# A helical minibinder against a bacterial Pab87-related domain

The landmark of this site is a phenylalanine in a loop, with a second phenylalanine right after it at the start of a strand. The pair belongs to a bacterial peptidase S12 Pab87-related C-terminal domain-containing protein, the target for a 94-residue minibinder. All structures and outcomes here were predicted by computer, and none was tested experimentally.

Target sequence: MGTLLGFDYSKPPASPAPASKNSAYLGRYTNDFFGEISVVEKEGGLAIIQGPKKMTFAMKHYDRDTFTYETEGENAVGRSGITFTIGPDGKATQVLVENLNVRGEGAFKRVPDQK

Starting binder: MKKREILEKIEKLFKVYAELVFEEDDDEEVKEWFRKAIEKLRKKLRKVSKNEELLKEFLEEAVEILIKIFQFQGGNPKVIKRIRELSKEIAEEQ

The two are predicted to dock like this:
């Protein structure tokens, strides 16, 4: 059987570094090319919500600030890494979504929360 | 240099995809986002248009970029399959 393209997330590291608290990752993130994603808390874990139809995928922790998610169904594109960059206040400033990062366009910048 | 030929293939790809999406997908929001995505790709194309190697890379990558945008917007899977088939044909034309 051939190897997957890109990084193979099917085997977790032996001693994964812990994630930050969930609150570090929550929020809205925008990309001039793709639009907006949201990271939300769902059933005690994290989920990514993509696009105007709010397609929602569970995030699985991989190592430190890197998670994975996997699309399913007829449009499945397989597993992708999701890596957050944590700023000095302990909250994410951006997230890189690897399966969208074809020409370097897969980074989404955090939008401050406002009421 | 084959710069003009590559540019023509890229514009054909943009045109064919726009027509397919507008004809085959029912969702007006998806259609609008797809049109915006093509415009963003045209802006990137202008940045690389004078470099043949970058143009060849752009042609090869534009297929996957457009498919990923369409998938991100929740586009019709049957349309995605047709886009992939046509993309192979356009990329392989002389």
């Amino acid at each position: 059987m051939g190897t997957l393209l890109g990084f193979d997330y099917s085997k977790p590291p032996a001693s994964p570094a812990p994630a930050s608290k969930n609150s570090a990752y929550l929020g809205r993130y925008t990309n001039d090319f793709f639009g907006e994603i949201s990271v939300v808390e769902k059933e005690g874990g994290l989920a990514i919500i993509q696009g105007p139809k709010k397609m929602t995928f569970a995030m699985k922790h991989y190592d430190r600030d890197t998670f994975t998610y996997e699309t399913e169904g007829e449009n499945a594109v397989g597993r992708s890494g999701i890596t957050f960059t944590i700023g000095p206040d302990g909250k994410a400033t951006q997230v890189l979504v690897e399966n969208l990062n074809v020409r370097g366009e897969g980074a989404f910048k955090r939008v401050p929360d406002q009421k | 240099m084959k710069k003009r030929e590559i540019l023509e293939k890229i514009e054909k790809l943009f045109k064919v995809y726009a027509e397919l999406v507008f004809e085959e997908d029912d969702d007006e929001e998806v259609k609008e986002w797809f049109r915006k995505a093509i415009e963003k790709l045209r802006k990137k194309l202008r940045k690389v248009s004078k470099n043949e190697e970058l143009l060849k890379e752009f042609l090869e990558e534009a297929v996957e970029i457009l498919i990923k945008i369409f998938q991100f917007q929740g586009g019709n899977p049957k349309v995605i399959k047709r886009i992939r088939e046509l993309s192979k044909e356009i990329a392989e034309e002389q």

Those phenylalanines are the target's F33 and F34. Every change below was made in the binder, and each mutant was built on and compared with the working design, meaning the best one up to that point.

## Helix 3 and its neighbours

When E61F was applied, predicted binding strengthened greatly. In helix 3, E61 had lain against the target's V102 and R103, forming a salt bridge with the arginine. The ring kept both neighbours and also reached target F33 and E105, while binder E60 took over the bridge. The likely benefit was extra buried surface without giving up the charge pair. This became the working design.

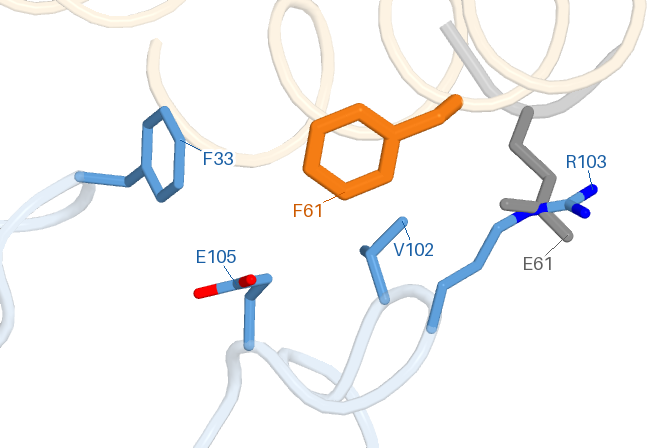
E61F beside target F33, V102, R103 and E105, with the old side chain gray, the new one orange and the target's residues blue. Throughout, dashed lines are the polar contacts of just the one model drawn; the text goes by what most predictions agree on, which may be fewer bonds.

F61Q was predicted to reduce affinity sharply and was dropped. Glutamine hydrogen-bonded to target R103 but no longer reached F33 or E105. Binder I65 also left F33, and the E60 bridge disappeared. One hydrogen bond was apparently poor compensation for the ring.

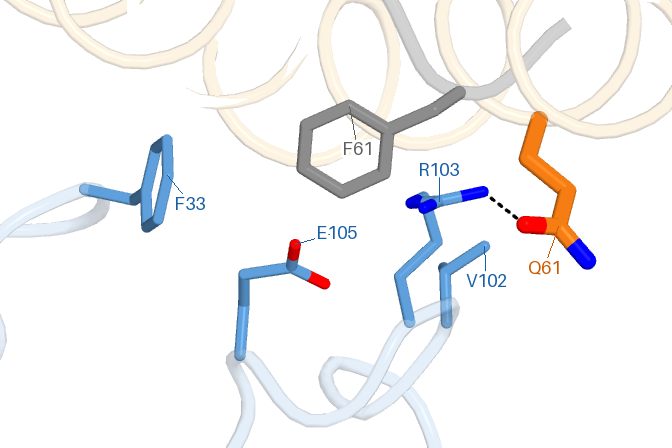
F61Q with target F33, V102, R103 and E105.

Modelled binding by W33A/K68L trailed that of the working design, so neither change was kept. In helix 2, W33 had covered target F33, F34 and G35 and hydrogen-bonded to the backbone there, whereas alanine made no lasting contact. In helix 3, leucine lost K68's hydrogen bond to the target's N99 backbone and its contact with V102. Either change could have been responsible.

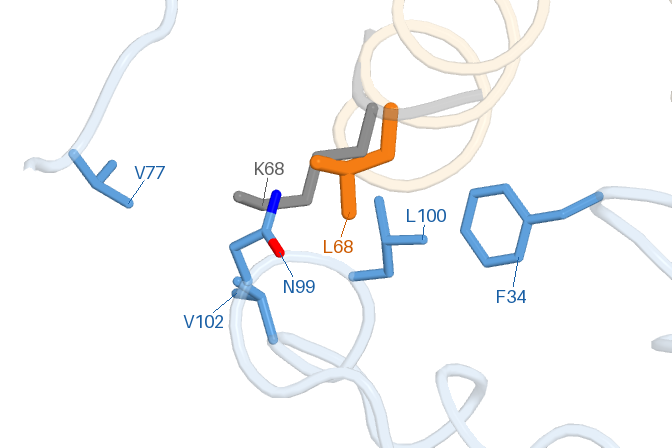
K68L among target F34, V77, N99, L100 and V102.

With E29Y/F72R in place, predicted binding was far weaker, and the mutant was discarded. Its placement on the target was too uncertain to read contacts from. Previously, E29 in helix 2 had touched target P52, and F72 in helix 3 had sat among F34, I37, Q50, G51, L100 and F108. Putting a charge into that mostly nonpolar pocket is the obvious suspect, although it was not tested alone.

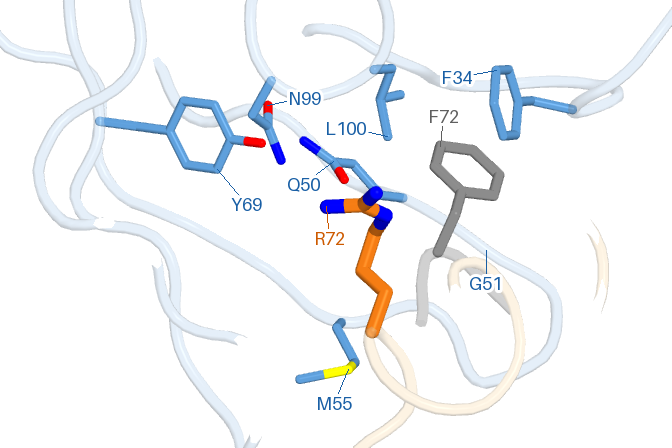
F72R with target F34, Q50, G51, M55, N99 and L100.

When I69M/G74A was applied, the modelled interaction weakened, so the working design stayed. Methionine in helix 3 touched target F33 and F34, just as isoleucine had. In the following loop, alanine traded G74's backbone hydrogen bond to target K53 for contact with M55, and binder F72 lost touch with F108. A small shift in seating may have been the cost.

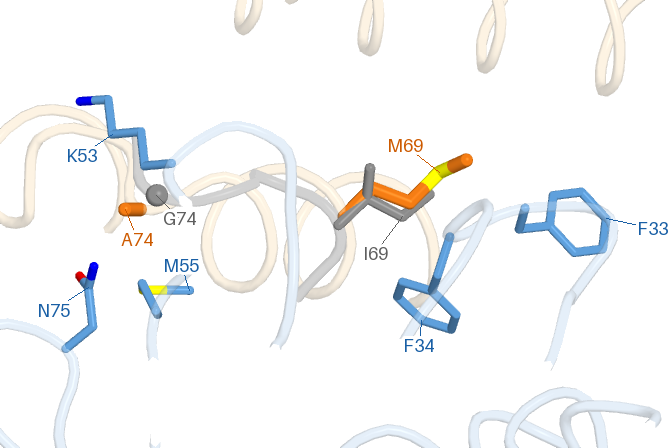
I69M/G74A near target F33, F34, K53, M55 and N75.

F61D was affinity-reducing in the prediction and was rejected. Aspartate formed its own salt bridge with target R103, but binder E60 lost its bridge, and position 61 no longer reached target F33 or E105. As with glutamate, charge pairing seemed to be worth less than the ring's packing.

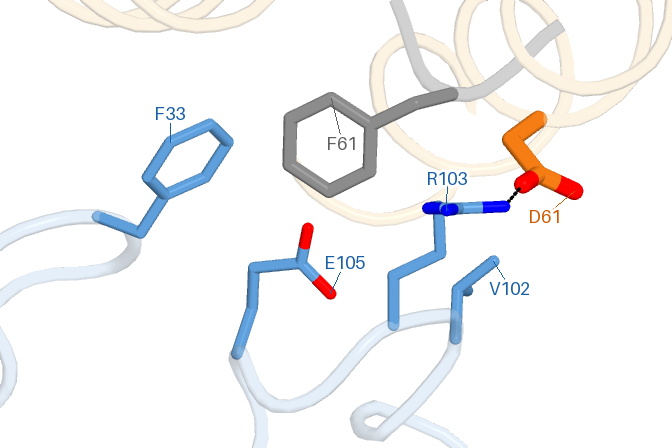
F61D alongside target F33, V102, R103 and E105.

Predicted binding by E60L/P77W fell short of the working design's, and the pair was set aside. Leucine in helix 3 gave up the salt bridge to target R103. Tryptophan in helix 4 kept proline's contact with target E74 and added a hydrogen bond. Binder F61 also slipped off target F33, so several losses may have outweighed that gain.

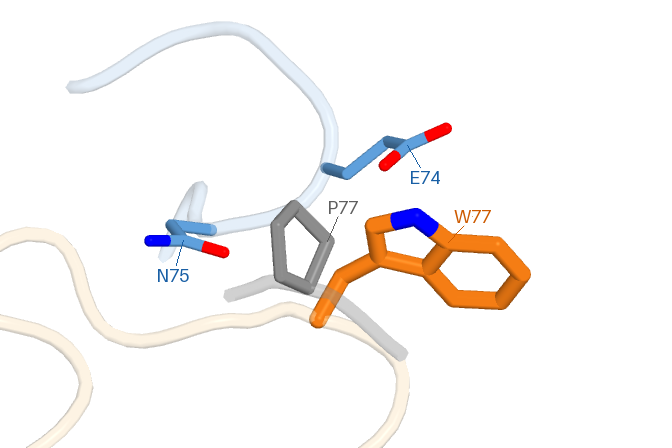
P77W next to target E74 and N75.

## Helix 2 and the loop after helix 3

With W33Q/Q73L in place, computed binding was stronger, and both changes were carried forward. Glutamine gave up tryptophan's contacts with target F33, F34 and G35 and touched P52 instead. At the end of helix 3, leucine stayed against P52 but lost Q73's hydrogen bond to the F34 backbone. Leucine is a reasonable partner for proline's nonpolar ring, but these contacts do not really explain the gain.

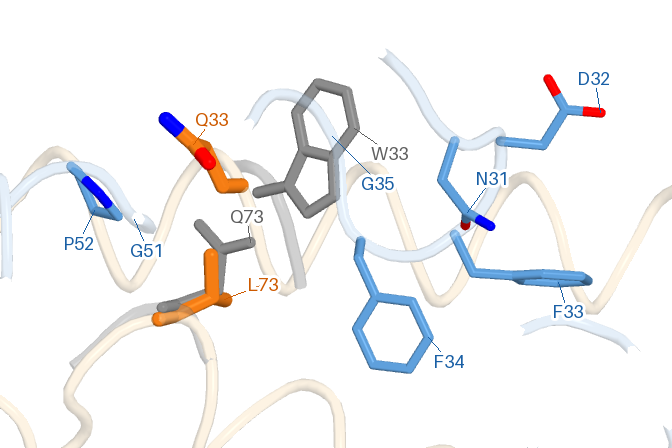
W33Q/Q73L around target F33, F34, G35 and P52.

When I69L/P77E was applied, the predicted hold on the target loosened, and the mutant was abandoned. Leucine still touched target F33 and F34, and glutamate added a hydrogen bond to the E74 backbone. However, binder K44 and F61 both lost contact with F33. That loss, or placing one acid beside another, could have been the problem.

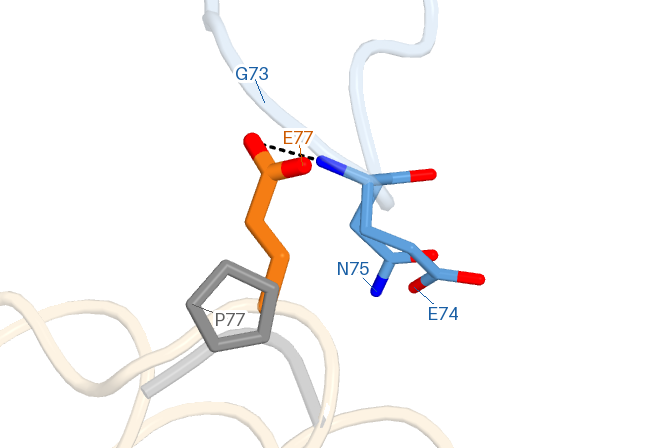
P77E near target G73, E74 and N75.

E19K/G75V was expected to enhance affinity and became the working design. Position 19 in helix 1 had no persistent target contact before or after, and valine in the loop kept glycine's backbone hydrogen bond to target N75. The gains appeared elsewhere: binder D25 formed a salt bridge with target K53, and binder V30 settled against P52 and K53. The effect was probably indirect and cannot be assigned to either change.

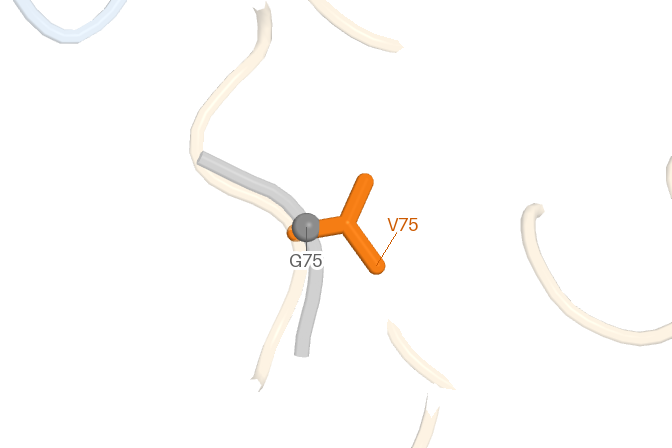
G75V, with no target residue near enough to be drawn.

Modelled binding by E29L/A37S surpassed that of the working design, so both helix 2 changes were adopted. Leucine only grazed target P52, which glutamate had packed against. Where alanine had hardly reached target F33, serine hydrogen-bonded to its backbone, and binder Q33 gained packing and a hydrogen bond at F34. Small polar groups plausibly suit this exposed backbone, though serine's contribution was not isolated.

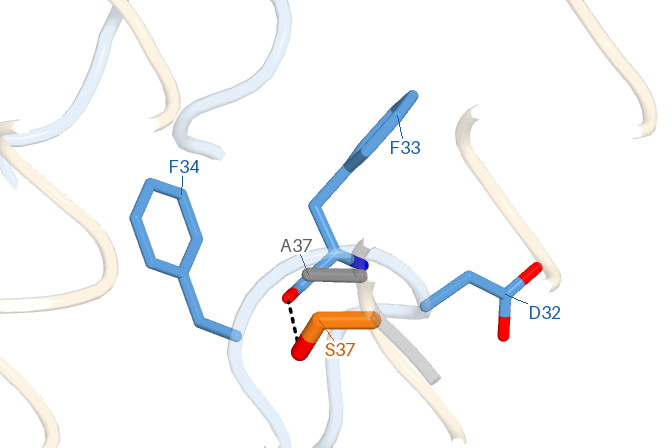
A37S beside target D32, F33 and F34.

## The flanks at R103 and N75

With F61Y in place, predicted binding was weaker, and phenylalanine was retained. Tyrosine hydrogen-bonded to target E105 but lost contact with F33, and binder E60 and E64 both lost their bridges to R103. Satisfying the hydroxyl may have pulled the ring out of position, which suggests that being aromatic was not enough.

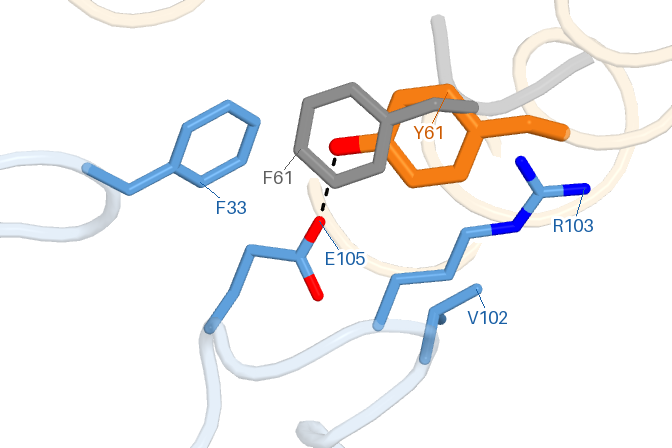
F61Y with target F33, V102, R103 and E105.

When I80V was applied, predicted binding stayed about the same, and the change was not adopted. Both side chains in helix 4 only brushed target N75, so there was little to lose by shortening. A few contacts elsewhere lapsed, including binder G74's hydrogen bond to target K53, without evident cost.

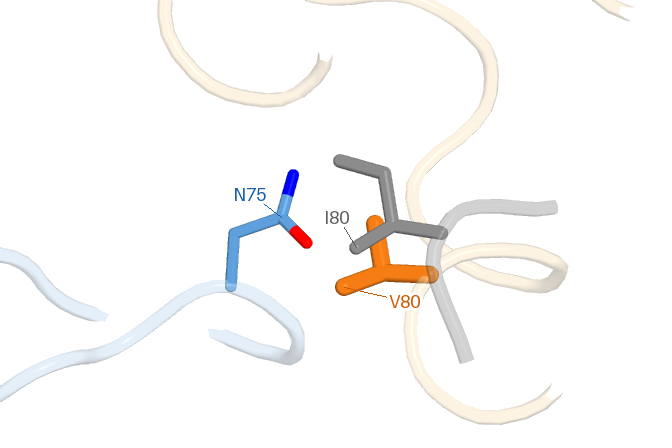
I80V near target N75.

E64A was affinity-neutral in the model and was not carried forward. In helix 3, E64 had touched target M1 and V102 and formed a salt bridge with R103, while alanine merely skimmed V102. The bridge may have been redundant because binder E60 also paired with that arginine.

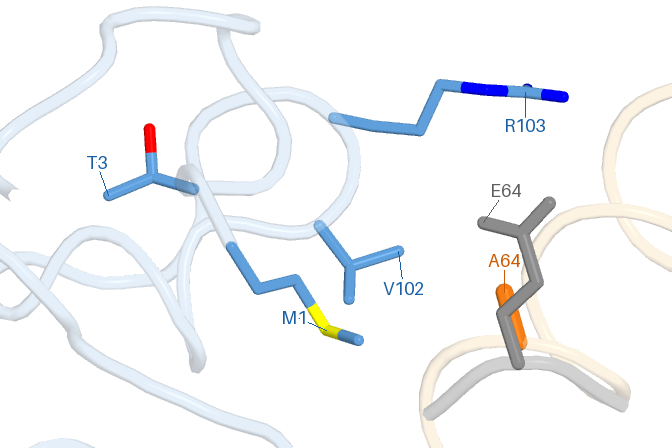
E64A with target M1, T3, V102 and R103.

Computed binding by I80F resembled that of the working design, which remained in place. The ring reached target E74 and N75, and binder R84 gained a hydrogen bond to N75, but binder P77 lost contact with E74. Extra bulk against this polar loop apparently bought little.

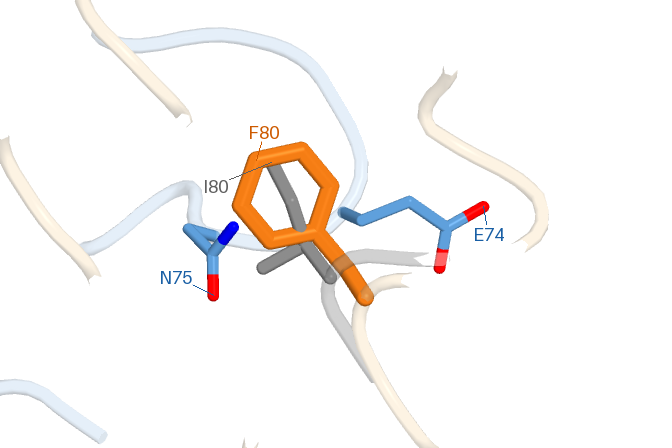
I80F against target E74 and N75.

With E64S/G74N in place, predicted binding was essentially unchanged, and neither change was kept. Like alanine, serine lost the bridge to target R103 and scarcely met V102. Asparagine preserved the loop's backbone hydrogen bond to target K53 and added packing on K53 and M55. It tolerates glycine-like backbone angles better than most residues, which might explain why it fitted.

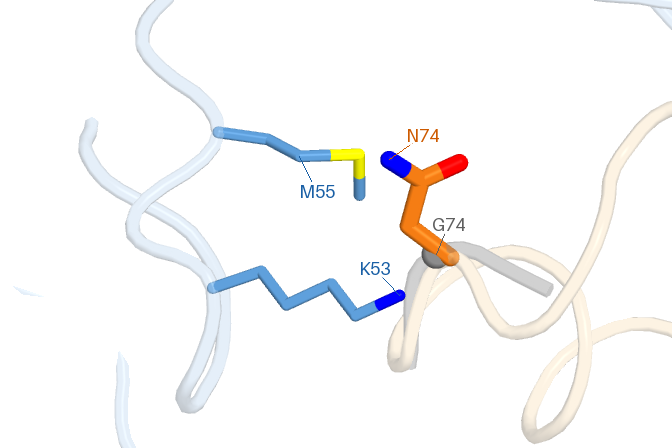
G74N beside target K53 and M55.

When K36E/P77M was applied, the modelled interaction held roughly steady, so the working design stood. K36 in helix 2 had only a marginal contact with target D32, and glutamate had no stable one. Methionine left target E74 but stayed on N75, adding a backbone hydrogen bond. Both positions seemed peripheral.

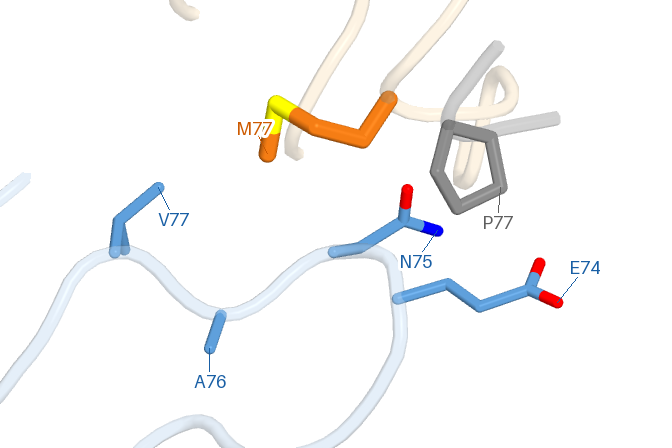
P77M near target E74, N75, A76 and V77.

## The whole interface

The best design carried E19K/E29L/W33Q/A37S/E61F/Q73L/G75V. It had a confidently modelled interface and was predicted to bind far better than the starting binder.

Final binder: MKKREILEKIEKLFKVYAKLVFEEDDDELVKEQFRKSIEKLRKKLRKVSKNEELLKEFLEFAVEILIKIFQFLGVNPKVIKRIRELSKEIAEEQ

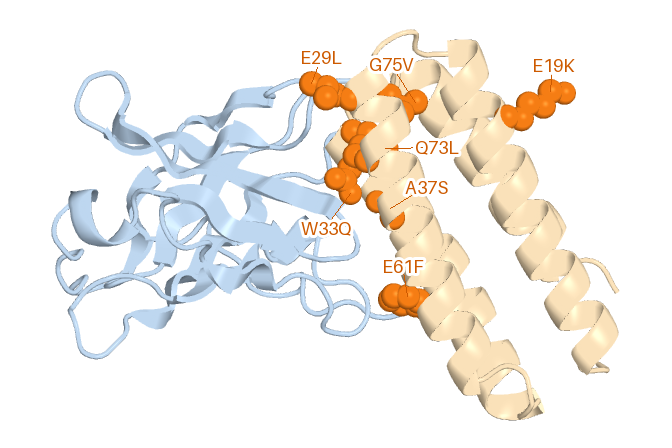
The final complex, with the target pale blue, the binder pale orange and the side chains that differ from the start shown as orange spheres.

The predictions favor a nonpolar core built around the target's F33 and F34. The clearest preference is for phenylalanine at binder position 61, spanning target F33, V102, R103 and E105. Glutamate, glutamine, aspartate and tyrosine all missed F33 and did worse. Binder F72 fills the pocket bounded by target F34, I37, L100 and F108, with I65 and I69 packing nearby and K68 reaching the N99 backbone. Those four are best kept, although the evidence is structural or comes from paired changes.

Around that core, the favored design uses polar Q33 and S37 against the target's F33–F34 backbone, nonpolar V30 and L73 against P52, and the acids D25 and E60 opposite K53 and R103. Binder positions 64 and 80 look tolerant, and 36 probably is too. The predictions argue against a charge in the F72 pocket, and against gaining a hydrogen bond or salt bridge at the expense of packing on the target's F33.